Target, a sequence from gammaproteobacterial cellulose synthase operon protein C: MSARQDDSEAVGALGQAYSQRGDRARAVAQFEKALAMAPHSSSRDKWESLLKVNRYWLLIQQGDAALKANNLAQAERFYQQARAVDNTDSYAVLGLGGCGDGAQR

Starting antibody Fv: VH: EVQLVESGGGLVQPGGSLRLSCATSGFTFSSYGMSWVRQPPGKALEWLGFIRSKRFGETTEYSASVKGRFSISRDNSQSILYLQMNTLRAEDSATYYCARIKRELYAMDYWGQGTSVTVSS VL: DIVMTQSPSSLAVSAGEKVTMSCKSSQSLLKSSLKLARLAWYQQKPGQSPKLLIYWAFLQYSGVPDRFTGSGSGTDFTLTINGVQAEDLAVYYCKQHVKGITFGGGTKLELK

Structure prediction before any mutation:
Amino acid sequence: MSARQDDSEAVGALGQAYSQRGDRARAVAQFEKALAMAPHSSSRDKWESLLKVNRYWLLIQQGDAALKANNLAQAERFYQQARAVDNTDSYAVLGLGGCGDGAQR
Amino acid sequence: EVQLVESGGGLVQPGGSLRLSCATSGFTFSSYGMSWVRQPPGKALEWLGFIRSKRFGETTEYSASVKGRFSISRDNSQSILYLQMNTLRAEDSATYYCARIKRELYAMDYWGQGTSVTVSS
Amino acid sequence: DIVMTQSPSSLAVSAGEKVTMSCKSSQSLLKSSLKLARLAWYQQKPGQSPKLLIYWAFLQYSGVPDRFTGSGSGTDFTLTINGVQAEDLAVYYCKQHVKGITFGGGTKLELK
Repeated sequence: MSARQDDSEAVGALGQAYSQRGDRARAVAQFEKALAMAPHSSSRDKWESLLKVNRYWLLIQQGDAALKANNLAQAERFYQQARAVDNTDSYAVLGLGGCGDGAQR
Repeated sequence: EVQLVESGGGLVQPGGSLRLSCATSGFTFSSYGMSWVRQPPGKALEWLGFIRSKRFGETTEYSASVKGRFSISRDNSQSILYLQMNTLRAEDSATYYCARIKRELYAMDYWGQGTSVTVSS
Repeated sequence: DIVMTQSPSSLAVSAGEKVTMSCKSSQSLLKSSLKLARLAWYQQKPGQSPKLLIYWAFLQYSGVPDRFTGSGSGTDFTLTINGVQAEDLAVYYCKQHVKGITFGGGTKLELK
């Protein structure tokens, strides 16, 4: 095995660790890097799937952060972007209606 | 560290009612959806319903087999999940499990030990 | 409603063998944008609660031995155990989470 391919598996493993801890931004960065390093890896399908899931949850996190900052328009834009990634998931579908604003519940 | 402990099982007559509790610890209960699953002796797992997290308005969904007879509720301040079972039938005899839903995985990642319910005359 | 069909209902193996078991859904478990199947596998040892093994059809949950692998997409899924050990004797369930939740009927793994 080439040293580059071994390096890509380590990068992918770090991405999985970030994903399991909920660090979506760092997980996305690691999976993008692993795919660029080894686009024909036997792990490619796994990394692509994890990349898509973490991109989805990153958008949800960004929407939640905007909502906490009372920026409702920005929050809904992030939730709309998340719905474009997966329109069947209740987090993105609920948008502002599902978030923990006591006045809105 | 995450723990789920069911209680409240027992013997009950047909047509009767029973409320099960699932005491939880080791995680932020209000942030997770929760599910009830039962298993009759020697038979397969059967999903009963779930209740969503506080973020999702704590809305519920039920299987067709128990809809209208069973209801799920949660007390986020005490970290307790409930199953109210009404109009019990012999076929409701089973071990009842509570389980935590990890939404990102679309899976139940932690399960309780179960509590036994027997419905007989 | 989504029907989950597992086969075989039971099988007997010797330690060290490779085994496969099937799970089929009546509808696709893939969702359009993510292309990930909402399919999980659970292990239930005698007298114990179920434990999560595999999520998204092929990803091992934390702490699950490498000998457990999942594959498939859409409607046809497989759980494989490469080198069965005595501790793997259990009933295995697949489960969908696209429309409510439905478990398959289970596959019981026994030691010859």

The site was a largely helical surface of the target. The heavy-chain CDRs faced target R24, W57, D64 and the stretch from D89 to L94, while the light-chain CDRs lay against target K46 to V53 and V85 to T88. Residues are numbered sequentially along each chain, not by an antibody numbering scheme. All structures and binding effects described here were computed, and none should be taken as an experimental result.

## Candidate 1: light-chain R38I

Light-chain R38I, in CDR-L1, was predicted to strengthen binding and was kept. The arginine had only grazed target D89, and isoleucine made no lasting contact. The pose shifted: heavy-chain R55 traded packing on target Y91 for a hydrogen bond to target Y79, and heavy-chain R103 traded a hydrogen bond to target S90 for packing on target W57. The light-chain K35 backbone also bonded to target S49. The benefit was therefore probably indirect.

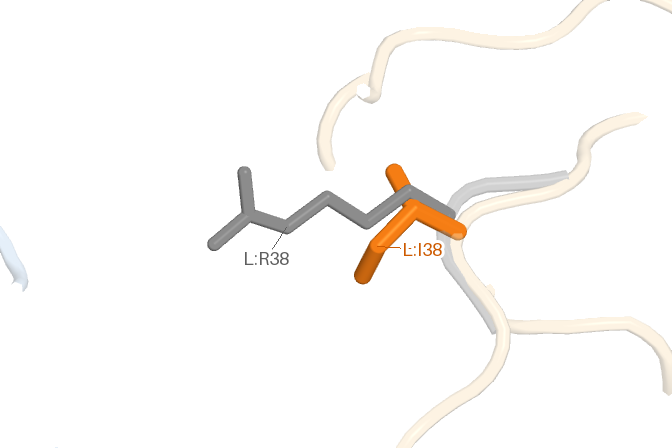
Light-chain R38I, with the old side chain gray and the new one orange; target residues, blue in these close-ups, are too distant to appear. Dashes in these pictures mark polar contacts in a single prediction; some don't hold up in repeat predictions, and the text doesn't count them.

## Candidate 2: heavy-chain R55K

Heavy-chain R55K, in CDR-H2, left predicted affinity about level and was not adopted. Lysine preserved the salt bridge with target D64 and the hydrogen bond to target Y79, losing only the packing on target L94. In this pose, either positively charged side chain apparently served.

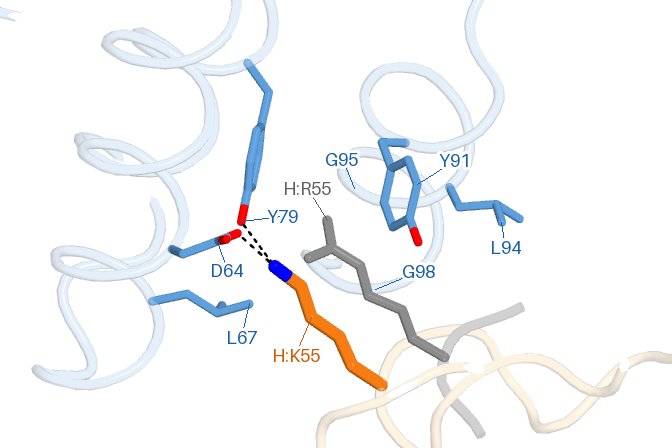
Heavy-chain R55K near target D64, Y79 and L94.

## Candidate 3: light-chain L36H

Computed binding went down sharply with light-chain L36H, in CDR-L1. Leucine had packed on target V53, whereas histidine lay against target S49 and hydrogen-bonded to it. The pose moved, light-chain K31 lost its salt bridge with target D86, and light-chain L34 left target K52 and D86. Accommodating the ring seems to have cost the loop more than the new bond returned.

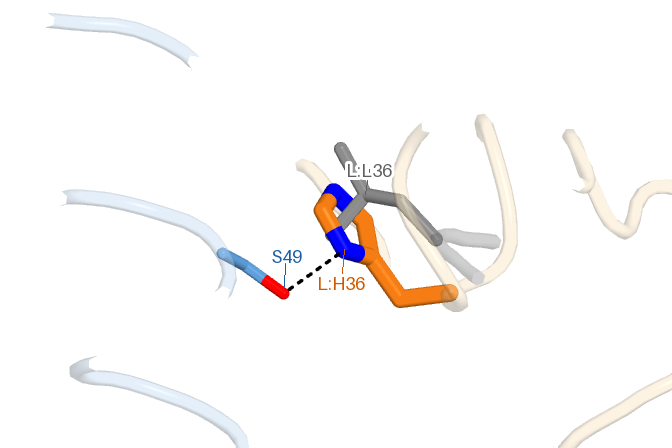
Light-chain L36H beside target S49.

## Candidate 4: light-chain L36Y

Light-chain L36Y ranked worse than the best design so far. Tyrosine still packed on target V53, but the pose shifted and light-chain F58 came away from target L50. Heavy-chain R55 regained packing on target Y91. The bulkier ring may have disturbed the neighboring light-chain fit.

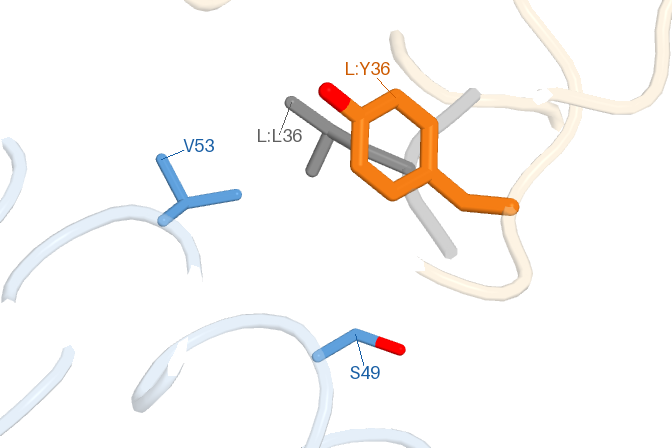
Light-chain L36Y near target S49 and V53.

## Candidate 5: heavy-chain Y106I

Heavy-chain Y106I, in CDR-H3, was strongly disfavored by the calculation. The tyrosine had made only slight contact with target W57 and D89, yet the isoleucine variant could not be placed reliably on the target. Those light contacts did not explain so large a loss, although the ring may have helped to shape the loop.

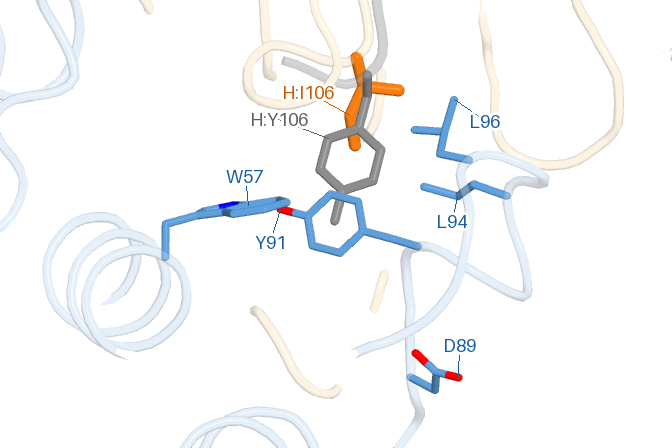
Heavy-chain Y106I near target W57, D89 and Y91.

## Candidate 6: heavy-chain F56L

Predicted affinity rose with heavy-chain F56L, in CDR-H2, and this candidate became the best design so far. Leucine packed on target S90, Y91 and L94, just as phenylalanine had, so this patch did not need an aromatic ring. Adjacent heavy-chain R55 gave up target Y79 to pack on target Y91 and hydrogen-bond to its backbone. The smaller hydrophobic side chain may have let the loop settle more comfortably.

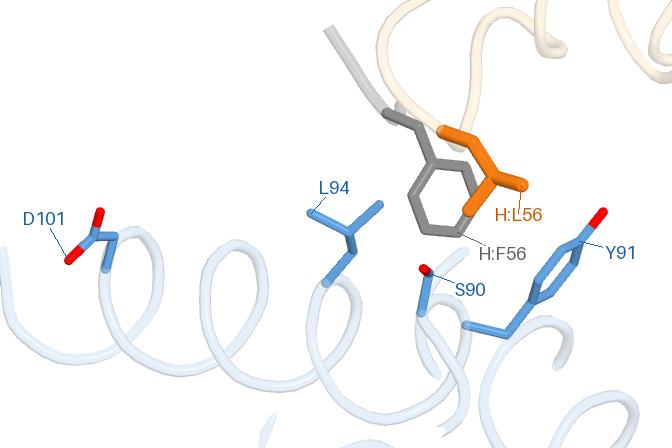
Heavy-chain F56L against target S90, Y91 and L94.

## Candidate 7: light-chain L36M

Light-chain L36M ranked about the same, and leucine stayed. Methionine, flexible and similar in size, kept the packing on target V53. Elsewhere, heavy-chain R103 switched its salt bridge from target D89 to D64, heavy-chain Y106 packed on target W57 and D89, and heavy-chain R55 left target Y91. These exchanges appeared to cancel out.

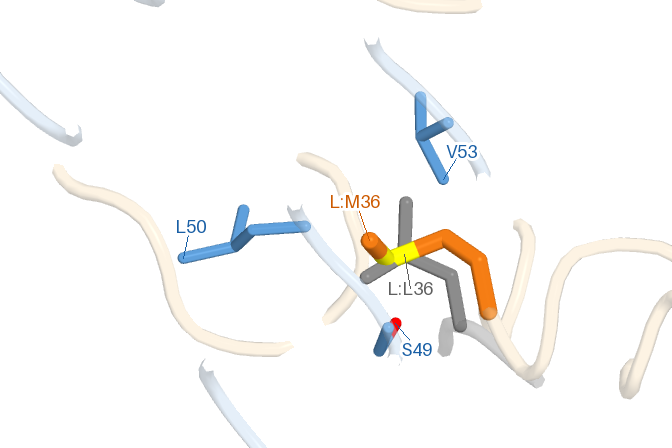
Light-chain L36M near target S49, L50 and V53.

## Candidate 8: light-chain L36F

Light-chain L36F was predicted to weaken binding greatly. Phenylalanine only brushed target V53, where leucine had packed. New hydrogen bonds, from heavy-chain R103 to target S90 and from the light-chain S33 backbone to target K52, did not compensate. Together with histidine and tyrosine, this suggested that rings fit poorly here, whether polar or not.

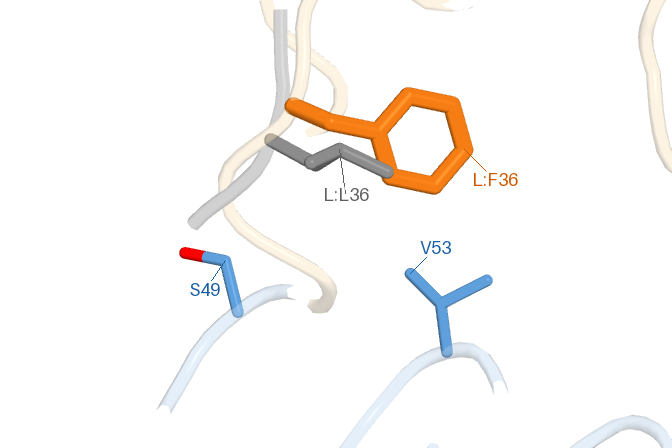
Light-chain L36F near target S49 and V53.

## Candidate 9: light-chain F58D

With light-chain F58D, in CDR-L2, computed binding went down. Phenylalanine had packed on target K46 and L50, whereas aspartate scarcely reached K46 and formed no salt bridge with it. Hydrogen bonds appeared elsewhere, including one from heavy-chain E104 to target Q61, but the lost nonpolar packing probably mattered more.

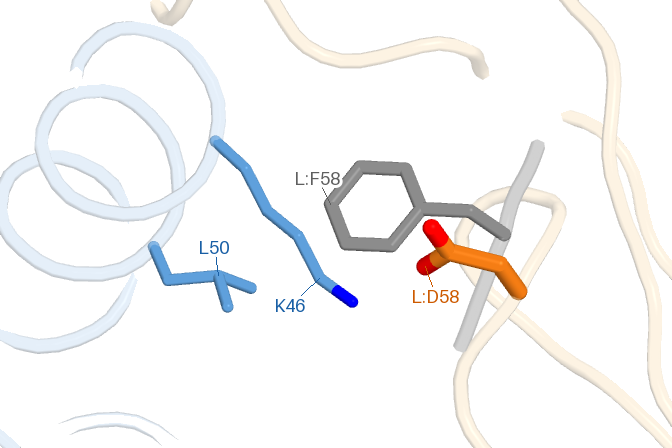
Light-chain F58D near target K46 and L50.

## Candidate 10: light-chain F58N

Light-chain F58N ranked far worse than the best design so far. Asparagine held no stable contact with target K46 or L50. Light-chain L59 moved from target Q16 to L50, and light-chain L36 lost target V53. As with aspartate, a short polar side chain seemed unable to replace the ring's broad surface.

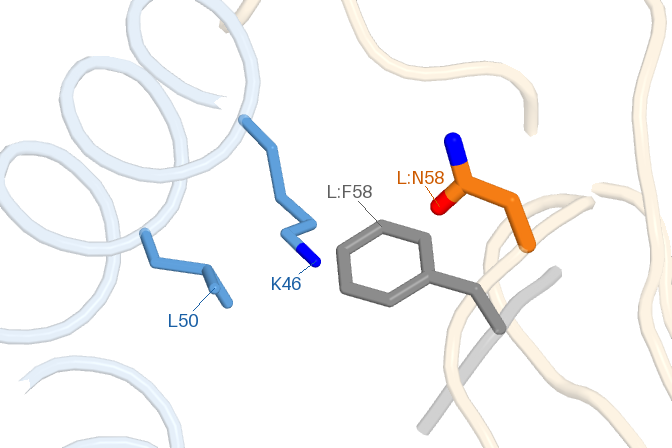
Light-chain F58N near target K46 and L50.

## Candidate 11: heavy-chain R55Y

Heavy-chain R55Y made little difference to predicted affinity and was not retained. Arginine's salt bridge with target D64 and its contacts with target Y91 gave way to tyrosine packing on target K68. In the shifted pose, heavy-chain S31 hydrogen-bonded to K68, and heavy-chain R103 left target D89 to pair with D64. This substitute charge partner may have offset the loss.

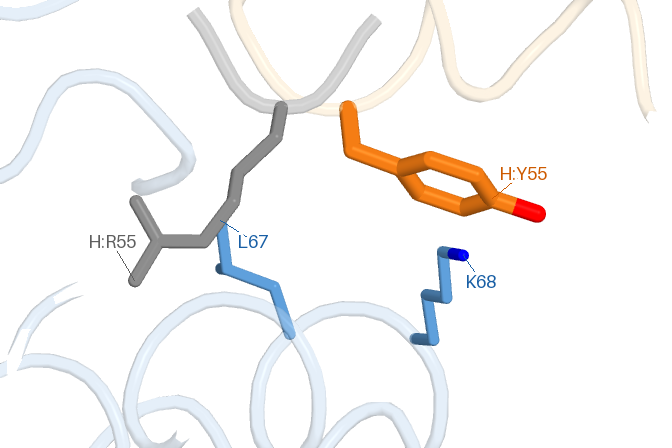
Heavy-chain R55Y beside target L67 and K68.

## Candidate 12: light-chain L34R

Predicted affinity fell steeply with light-chain L34R, in CDR-L1. Leucine had packed on target K52, V53 and D86, with its backbone hydrogen-bonded to target S49. The arginine variant gave no trustworthy pose, so its contacts could not be read. A long, charged side chain plausibly suited this spot poorly, given the nonpolar V53 and the like charge of K52.

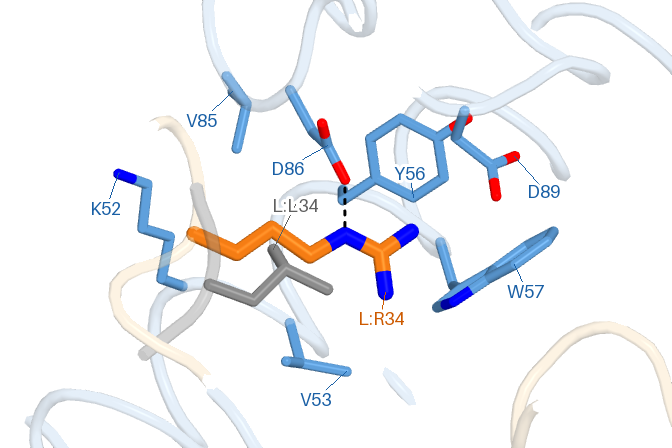
Light-chain L34R near target K52, V53 and D86.

## Candidate 13: light-chain L36D

Light-chain L36D was strongly favored by the calculation and was carried forward. Aspartate gave up leucine's packing on target V53 and only grazed target S49. Heavy-chain R55 gained packing on target C99, and heavy-chain Y106 on target W57 and D89. Losses included the R55 hydrogen bond to the target Y91 backbone, heavy-chain R103 packing on W57, and the light-chain K31 salt bridge with target D86.

The contacts did not clearly account for the gain. A short acidic side chain may have relieved crowding or complemented target K46 and K52 at a distance, but it formed no salt bridge.

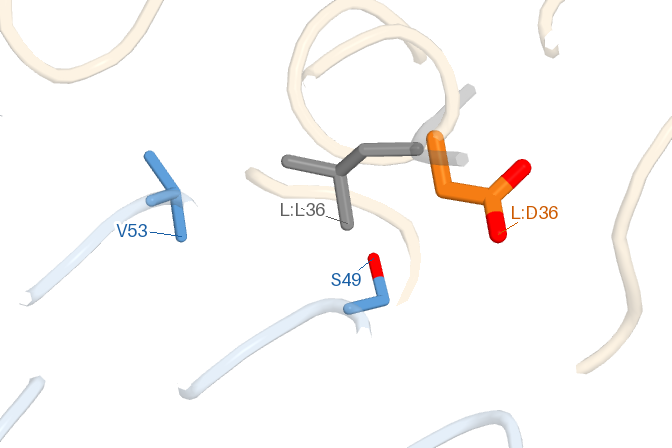
Light-chain L36D near target S49 and V53.

## Candidate 14: heavy-chain R55K

Heavy-chain R55K, now made on the design carrying light-chain D36, sent computed binding far down. Arginine had paired with target D64 and packed on target Y91, G98 and C99, while lysine made only glancing contact with target L94 and G98. Light-chain Q60 also lost a hydrogen bond to target Q20. In candidate 2 the same edit had kept the D64 salt bridge, which suggested that this pose depended more on arginine's longer reach.

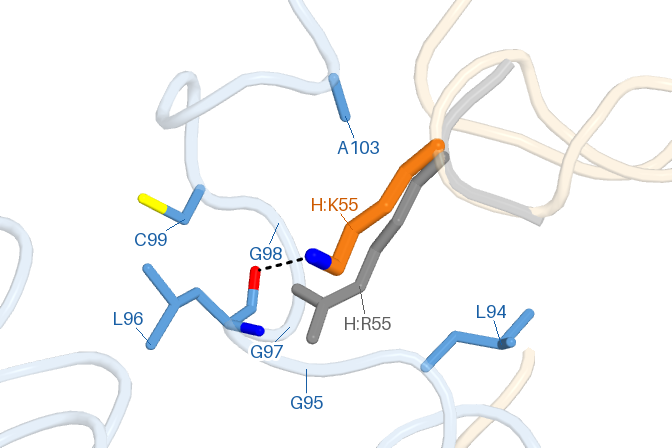
Heavy-chain R55K near target L94, G98 and C99.

## Candidate 15: light-chain Q60R

Light-chain Q60R, in CDR-L2, was predicted to weaken binding substantially. Glutamine had hydrogen-bonded to target Q20 through both backbone and side chain. Arginine kept the backbone bond, packed on Q20 and bonded to its backbone. However, the pose shifted, heavy-chain R55 lost target C99, and heavy-chain L56 lost target S90. The local fit apparently came at the heavy chain's expense.

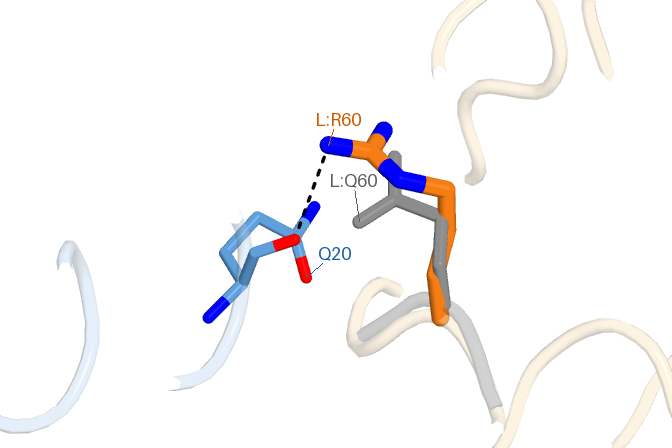
Light-chain Q60R beside target Q20.

## Final design and target preferences

The best design overall was candidate 13, which combined light-chain R38I, light-chain L36D and heavy-chain F56L. It ranked far better than the start, and its interface was predicted with confidence.

Final sequence: VH: EVQLVESGGGLVQPGGSLRLSCATSGFTFSSYGMSWVRQPPGKALEWLGFIRSKRLGETTEYSASVKGRFSISRDNSQSILYLQMNTLRAEDSATYYCARIKRELYAMDYWGQGTSVTVSS VL: DIVMTQSPSSLAVSAGEKVTMSCKSSQSLLKSSLKDAILAWYQQKPGQSPKLLIYWAFLQYSGVPDRFTGSGSGTDFTLTINGVQAEDLAVYYCKQHVKGITFGGGTKLELK

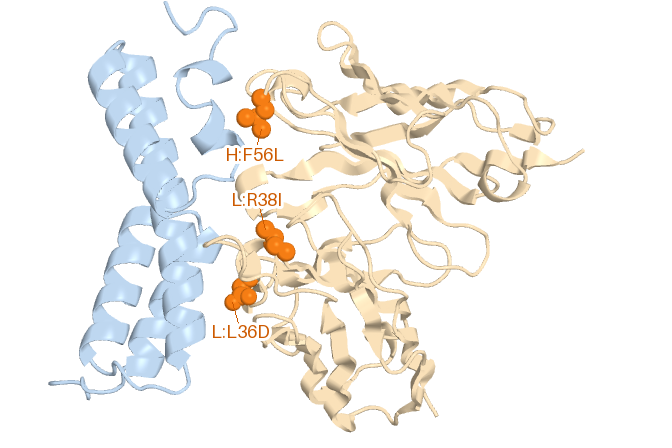
The final complex, with the target pale blue, the binder pale orange and the side chains that differ from the start as orange spheres.

On the heavy chain, the predictions favored complementary charges beside hydrophobic packing. R55 paired with target D64, R103 with target D89 and E104 with target R24, though the last two were never edited. Leucine at heavy-chain 56 suited target S90, Y91 and L94 better than phenylalanine, and heavy-chain Y106 packed on target W57 and hydrogen-bonded to D89.

On the light chain, they favored nonpolar side chains along the helical face: L34 on target K52 and V53, and F58 on target K46 and L50, supported by the unedited W56 and L59. Polar contacts flanked this patch, from light-chain S32 and S33 to target V85, D86 and T88, and from light-chain Q60 to target Q20. Aspartate at light-chain 36 and isoleucine at light-chain 38 improved predicted binding with little or no direct contact.

The predictions argued against rings at light-chain 36, short polar side chains at light-chain 58, arginine at light-chain 34 or 60, and isoleucine at heavy-chain 106. Heavy-chain 55 tolerated lysine or tyrosine in earlier designs, but the final design favored arginine over lysine, so a substitution that is neutral in one background needs rechecking in the next.